# Side-chain replacements in a nanobody against a Schistocerca alpha-tocopherol transfer protein-like target

The starting design is a 120-residue nanobody (VHH) modelled against a largely helical surface of alpha-tocopherol transfer protein-like isoform X1 from Schistocerca. All structures and binding effects here are model predictions and may differ from what experiments would show.

Target sequence, possibly a single domain: MMAAATSSSGSHQSEGNASDIQSLRKWAAAERYLLTEHQLRIFYHSCYFNVERTKKCINVYFSIRSGTPELFANRDIRRPELQMALSALNYAVLPVCDPAGHTIMLHSLCNYEPSRYVFSDGIKLLLMMIDACVHSDGMSPGYVMLFDMKGVQSGHLTKLNISLLRKFFQYIQEGMPIRLHAIHIVNVVPIMGRIMSLTKPFMKKELLSLLHLHPAADGYDSLYEFIPRNCLPRDYGGVLDCVEDLHADHVKRLAALQSLFSKD

Starting design: QVQLVESGGGLVQAGGSLRLSCAASGFTSDDYAIAWFRRAPGKEREFVAYIDWSDGSTEYTDSVKGRFTISRDHAKNTVSLQMNSLRPEDTAVYYCAKGIDTLFNGGDYWGQGTRVTVSA

Co-folded model of the target and the binder:
Amino acid sequence: MMAAATSSSGSHQSEGNASDIQSLRKWAAAERYLLTEHQLRIFYHSCYFNVERTKKCINVYFSIRSGTPELFANRDIRRPELQMALSALNYAVLPVCDPAGHTIMLHSLCNYEPSRYVFSDGIKLLLMMIDACVHSDGMSPGYVMLFDMKGVQSGHLTKLNISLLRKFFQYIQEGMPIRLHAIHIVNVVPIMGRIMSLTKPFMKKELLSLLHLHPAADGYDSLYEFIPRNCLPRDYGGVLDCVEDLHADHVKRLAALQSLFSKD
Amino acid sequence: QVQLVESGGGLVQAGGSLRLSCAASGFTSDDYAIAWFRRAPGKEREFVAYIDWSDGSTEYTDSVKGRFTISRDHAKNTVSLQMNSLRPEDTAVYYCAKGIDTLFNGGDYWGQGTRVTVSA
């Protein structure tokens, strides 16, 4: 016997329905968004099966992506600027989900020199990693972001672009078709206070509630309360391959997905 | 290279029929939609009909429901628009358009258009 769907009274629905998908398809066609049912279901799922939130998400998705070429155009990883960014930054999709089935994505520095850091290219590659994950599984129950602050210096902060930060935060909160479950920042150092001052104005309460700061002085014990060690690379006291190897795997994956990114 | 080539336009009397065809090539996946749009002289381009390539689901603008039928042929890689009971107000250039292959490729693709003229 199949259980009934959970109530939608003031909360998220536990599953979608065909009437909502038909409504979204008609709406999308009228708005000239030529989306398939599968693509619509990705947005619909990411918006917890809320039709009006889904429409807003689709509008923001296309508006920001078309209006922000710094983050969404020129995404061929063979380009010299992206190769430079990939040599200074690590990106990894962990090969094991957490116990709740959440996909874990990791970002860190591998070259600490701020002169090697280009903010827009770093964000572009982060968004490309997310796009690749959605391409593989558009219905993931959730995503966990793991950021490592080791090596972050004041020189990196001077590279920030406030206009791009605003667009980035609008996109991830309002237009990005994933369920963001948590953000873990490890090896946090005092400069995080300055980063929060620059970024908090663009963060809604909902996003702030997902943020977990793990001080460098405390090791990884507080991280292990959220992510078991058997889901982490050995760099963090876990059992998975090291970040360097996982990053290399991710770069190979991006190269294999060039048709996903190279139309621009 | 994604290419969309429309054909089947022409001159027809009111009440008549035409079948438009859209030949599509260069696609990287099956997860896309194909639609027909039209532009009447002096007017903006408007939506006509839609088909999901994978599951075959369709949508139509109200003014063509019951008269136009969109269909797909997997073997020929074509989408067709059967237009019956044509009216003078159906006179337009008809465009085939393809949505993105994945959520993350940029932009829609458009054909050059095929002219349909419906005489009174």

Numbering is sequential along each chain and follows no antibody scheme. The binder's CDR1 and CDR2 hydrogen-bond along target residues Leu35 to Gln39, while framework Phe37 covers target Arg32 and Leu34. In CDR3, Ile100 rests on target Phe62, Leu103 on Gln39, Ile42 and Phe43, and Phe104 on Asp131, Val134 and Leu260. Each trial modifies the incumbent, the best design so far, and is compared with it.

## Trial 1

Introduced into the starting design, glutamate 59 to glutamine and phenylalanine 104 to tyrosine produce a predicted loss in binding. Beforehand, Glu59 lies against target Arg25 and Lys26, and Phe104 occupies a partly hydrophobic site. The variant cannot be placed reliably, so the lost charge, the added hydroxyl or both could be responsible.

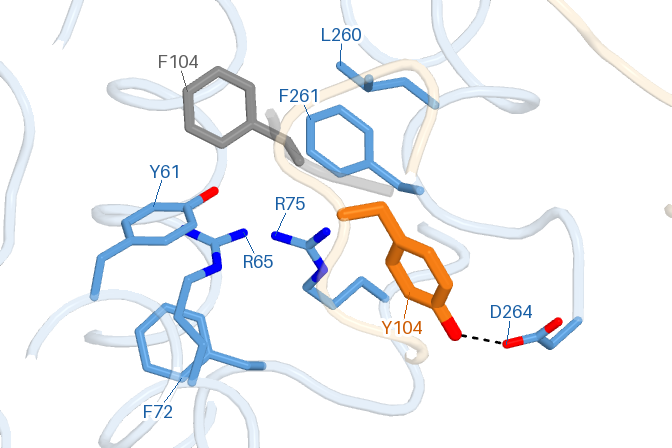
Phenylalanine 104 to tyrosine, with the old side chain gray, the new one orange, and target residues including Arg65, Arg75 and Leu260 blue. Here and below, any dashes link polar atoms that lie close in one sampled model; only those that persist from model to model count as bonds in the text.

## Trial 2

The variant with aspartate 101 to leucine and tyrosine 109 to phenylalanine loses predicted affinity. Both original residues engage target Lys263, Asp101 through a salt bridge and Tyr109 through a hydrogen bond. No dependable pose emerges, but removing both polar groups plausibly deprives the lysine of its partners.

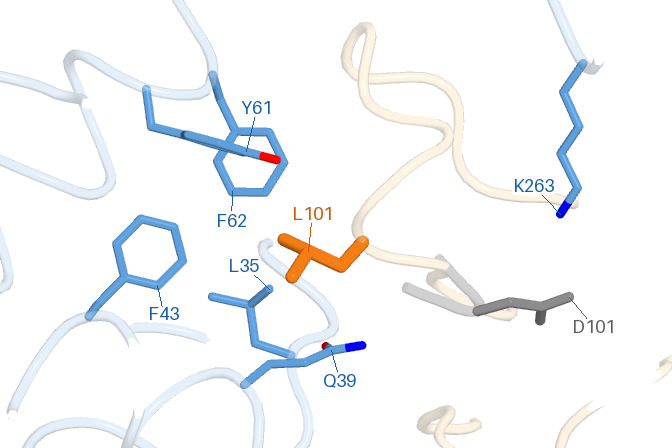
Aspartate 101 to leucine, overlaid on the earlier pose, with target Tyr61, Phe62 and Lys263.

## Trial 3

Two CDR3 replacements, phenylalanine 104 to isoleucine and asparagine 105 to arginine, together weaken computed binding. In the incumbent, Phe104 packs against the target, while Asn105 only grazes target Ser259, Leu260 and Lys263. The variant's placement is uncertain, and this trial alone cannot separate the two effects.

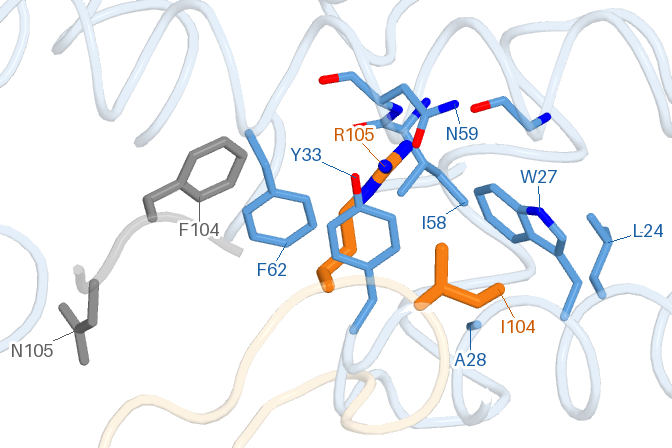
Phenylalanine 104 to isoleucine and asparagine 105 to arginine, overlaid on the earlier pose, with target Trp27, Tyr33, Ile58 and Phe62.

## Trial 4

Carrying phenylalanine 104 to isoleucine alone, the binder is expected to attach far more firmly, and it becomes the incumbent. Ile104 keeps target Asp131 and Leu260 as neighbors and trades Val134 for His135 and Phe261. Its backbone now hydrogen-bonds to target Arg65 as well as Arg75, and binder Leu103 gains packing against target Tyr61.

The smaller, branched side chain apparently lets the loop seat better. This result also implicates Arg105 in the preceding loss, perhaps through its bulk or repulsion from target Lys263.

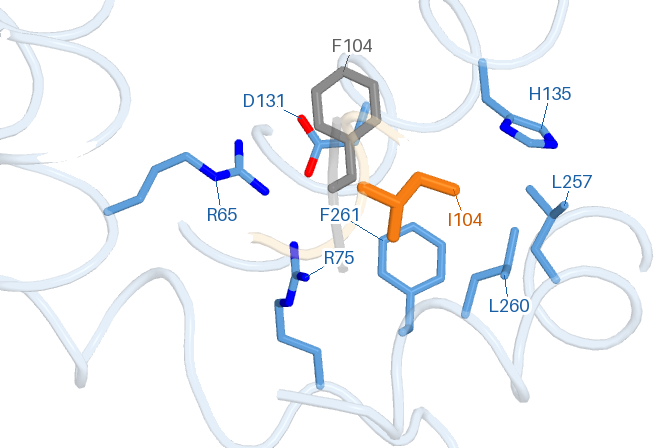
Phenylalanine 104 to isoleucine, with target Arg65, Arg75, Asp131, His135, Leu260 and Phe261.

## Trial 5

With glutamate 59 to tryptophan and isoleucine 100 to tyrosine, predicted recognition of the target is poorer than in the incumbent. Trp59 reaches target Ala29 but gives up the salt bridge that Glu59 now makes with Arg25. Tyr100 stays on target Phe62 but leaves Leu35. Either loss may outweigh the added packing.

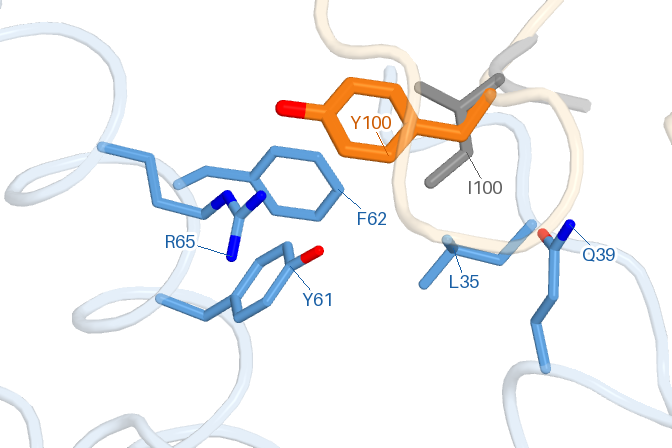
Isoleucine 100 to tyrosine, with target Leu35, Gln39, Tyr61 and Phe62.

## Trial 6

The glycine 99 to valine variant looks, as modelled, like a far worse binder than the incumbent. Gly99 only brushes target Leu34, and the variant has no reliable pose. The loop may lack room for a side chain here, or may need a backbone conformation that favors glycine.

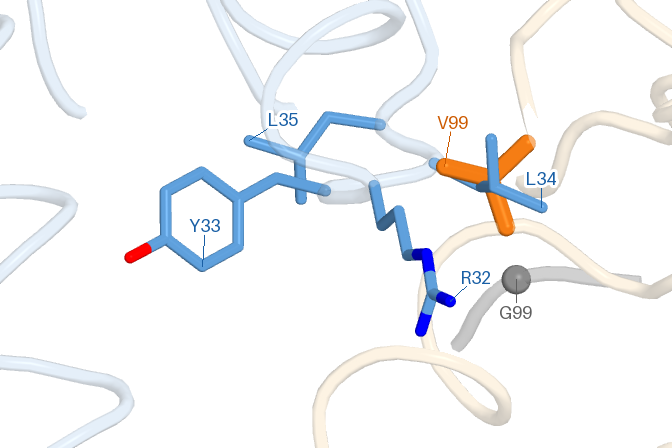
Glycine 99 to valine, overlaid on the earlier pose, with target Arg32, Tyr33, Leu34 and Leu35.

## Trial 7

Introduced into the incumbent, aspartate 52 to phenylalanine produces a large loss in predicted binding. Asp52 in CDR2 sits against target Thr36 and hydrogen-bonds to the backbone of Glu37. A phenyl ring cannot make that bond and probably crowds the site, although the new contacts are unresolved.

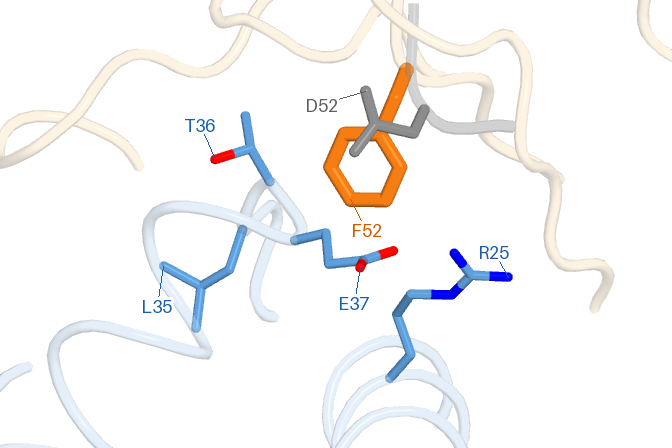
Aspartate 52 to phenylalanine, with target Arg25, Thr36 and Glu37.

## Trial 8

The variant with glycine 99 to leucine and asparagine 105 to glutamine drops sharply in computed affinity. In the incumbent, Gly99 lies at the edge of target Leu34, and Asn105 rests against target Lys263. The variant cannot be positioned with confidence. Its resemblance to the Val99 result points to position 99, but Gln105 may contribute.

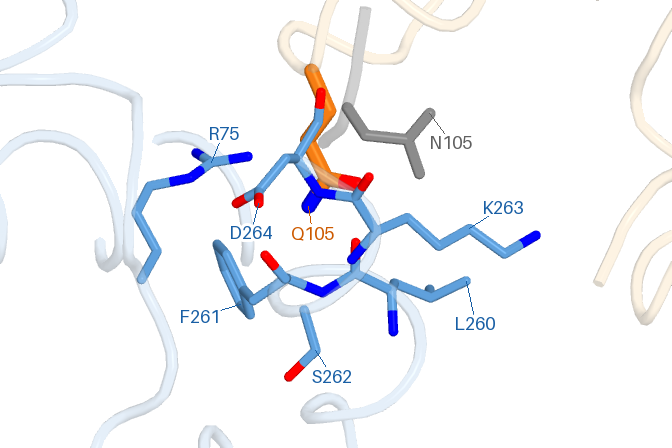
Asparagine 105 to glutamine, overlaid on the earlier pose, with target Leu260, Lys263 and Asp264.

## Trial 9

Threonine 58 to glutamine in CDR2 and isoleucine 100 to arginine in CDR3 together strengthen predicted binding, and both are carried forward. Thr58 scarcely reaches target Arg25, and Gln58 makes no consistent contact. Arg100 retains the backbone hydrogen bond to target Gln39 and the packing against Phe62, but lacks the Leu35 contact in this model. These contacts do not explain the gain.

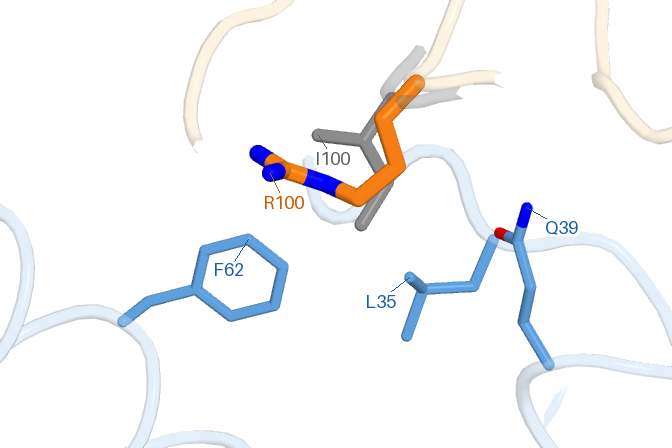
Isoleucine 100 to arginine, with target Leu35, Gln39 and Phe62.

## Trial 10

Carrying serine 57 to tryptophan, the binder is expected to attach about as firmly as before, so the incumbent stays. Ser57 makes only marginal contact, whereas Trp57 hydrogen-bonds to target Gln22 and lies across Arg25 and Lys26. Binder Asp52 and Asp55 gain salt bridges to Arg25, but Tyr50 and Glu59 stop packing against it, and binder Phe47 leaves target Ala29. The gains and losses appear to cancel.

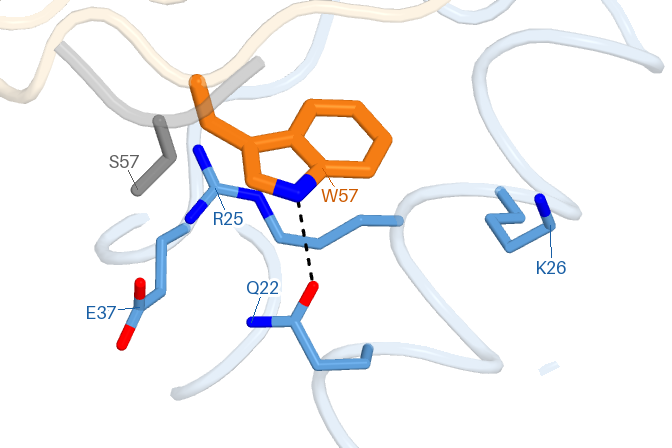
Serine 57 to tryptophan, with target Gln22, Arg25, Lys26 and Glu37.

## Trial 11

In the aspartate 55 to glutamate variant, predicted recognition of the target improves, making it the new incumbent. Both acids sit near the like-charged target Glu37, but Glu55 also packs against it and forms a salt bridge with target Arg41. The reach of one extra methylene probably accounts for the benefit. Elsewhere, binder Ser57 gains a hydrogen bond to Glu37, Asp52 comes near that residue's negative charge, and Asp31 loses its hydrogen bond to target His38.

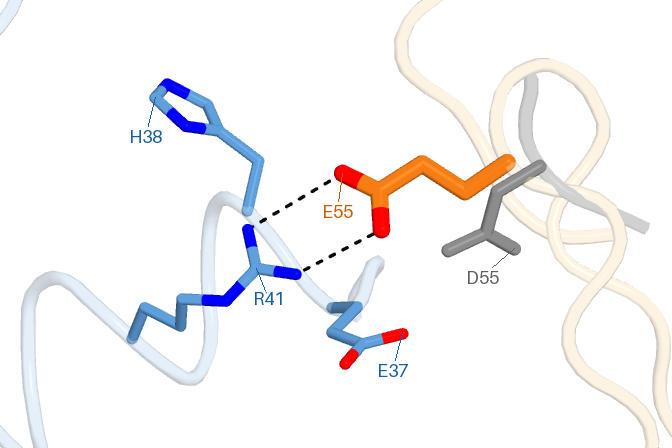
Aspartate 55 to glutamate, with target Glu37, His38 and Arg41.

## Trial 12

The arginine 100 to isoleucine variant looks like a worse binder in the prediction. In the current incumbent, Arg100 contacts target Leu35, Gln39 and Phe62 and also hydrogen-bonds to Tyr61. Isoleucine preserves all but the Tyr61 bond. This reversion isolates position 100 and suggests that arginine suits it by combining an aliphatic stem with a polar tip.

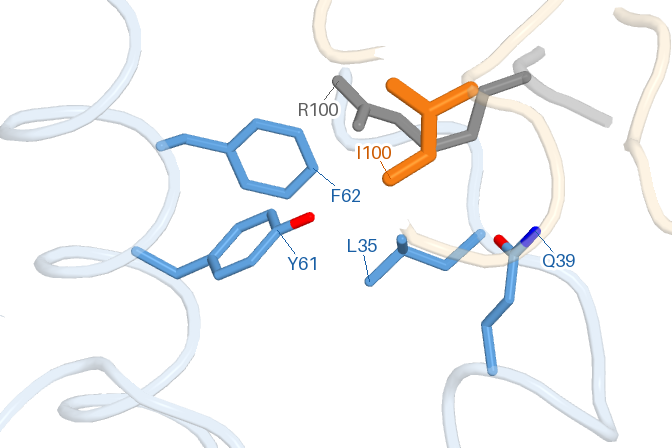
Arginine 100 to isoleucine, with target Leu35, Gln39, Tyr61 and Phe62.

## Trial 13

Introduced into the incumbent, aspartate 52 to glutamate and aspartate 108 to glutamate produce a loss in modelled binding. Glu52 keeps the hydrogen bond to the backbone of target Glu37 and adds packing there, but binder Glu55 loses its salt bridge to target Arg41. Glu108 only skims target Leu34, against which Asp108 packs. Charge is unchanged, so extra length at one or both positions is the likely cause.

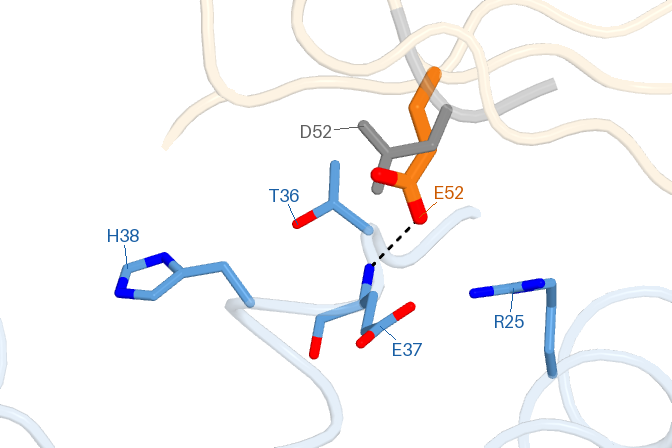
Aspartate 52 to glutamate, with target Arg25, Thr36, Glu37 and His38.

## Trial 14

The variant with aspartate 52 to tyrosine and arginine 100 to isoleucine suffers a large loss of predicted affinity. The replacements remove side chains that hydrogen-bond to the target's Glu37 backbone and Tyr61, and no trustworthy pose results. Because Ile100 alone costs less, the ring at position 52 probably adds to the damage, consistent with the Phe52 result.

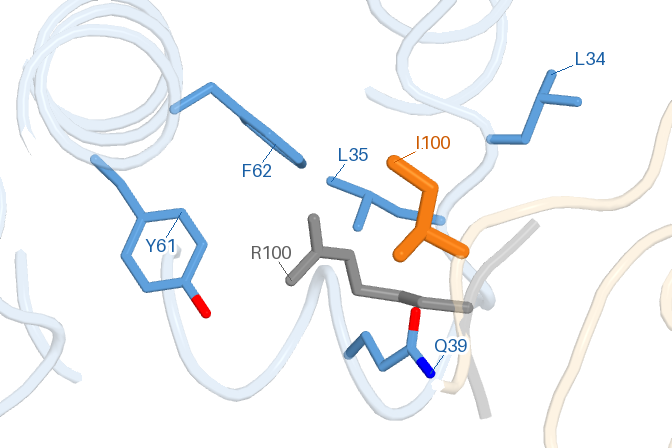
Arginine 100 to isoleucine, overlaid on the earlier pose, with target Leu35, Gln39, Tyr61 and Phe62.

## Trial 15

A single CDR3 replacement, arginine 100 to valine, weakens computed binding. Valine keeps the contacts with target Gln39 and Phe62 but loses both the Leu35 packing and the Tyr61 hydrogen bond, presumably because it is short and nonpolar. Added contacts from binder Asp31 to target Gln39, and from binder Thr102 to target His135, do not appear to compensate.

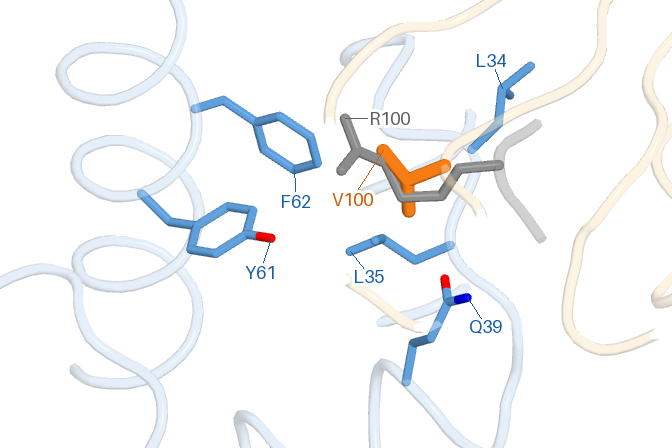
Arginine 100 to valine, with target Leu35, Gln39, Tyr61 and Phe62.

## The final design and what the target favors

The best design overall is that of trial 11, which has a confidently modelled interface and is predicted to bind far better than the start. It carries aspartate 55 to glutamate, threonine 58 to glutamine, isoleucine 100 to arginine and phenylalanine 104 to isoleucine.

Final design: QVQLVESGGGLVQAGGSLRLSCAASGFTSDDYAIAWFRRAPGKEREFVAYIDWSEGSQEYTDSVKGRFTISRDHAKNTVSLQMNSLRPEDTAVYYCAKGRDTLINGGDYWGQGTRVTVSA

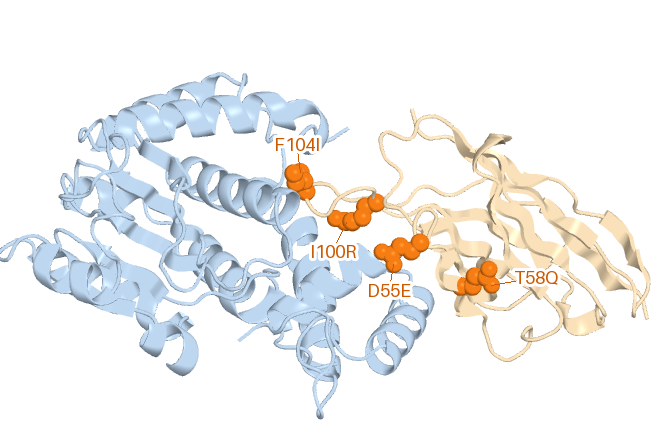
The final complex, with the target pale blue, the binder pale orange, and side chains that differ from the start as orange spheres.

The predictions favor a CDR3 with aliphatic side chains at positions 103 and 104. Leu103, which is never varied, covers target Ile42, Phe43 and Tyr61. Ile104, the source of the largest gain, fits among target His135, Leu260 and Phe261, with backbone bonds to Arg65 and Arg75. At position 100 they favor arginine, which can both pack against target Phe62 and hydrogen-bond to Tyr61.

In CDR2 they favor acids of suitable length: aspartate at 52 for the backbone of target Glu37, glutamate at 55 for Arg41 and, less certainly, glutamate at 59 for Arg25. Gln58 has no demonstrated benefit of its own, and tryptophan at 57 is tolerated without gain.

The predictions argue most strongly against aromatic rings at binder position 52 and branched hydrophobic residues in place of Gly99. They also disfavor phenylalanine at 104 and, on evidence from paired replacements, arginine at 105 and the joint removal of the polar groups at 101 and 109.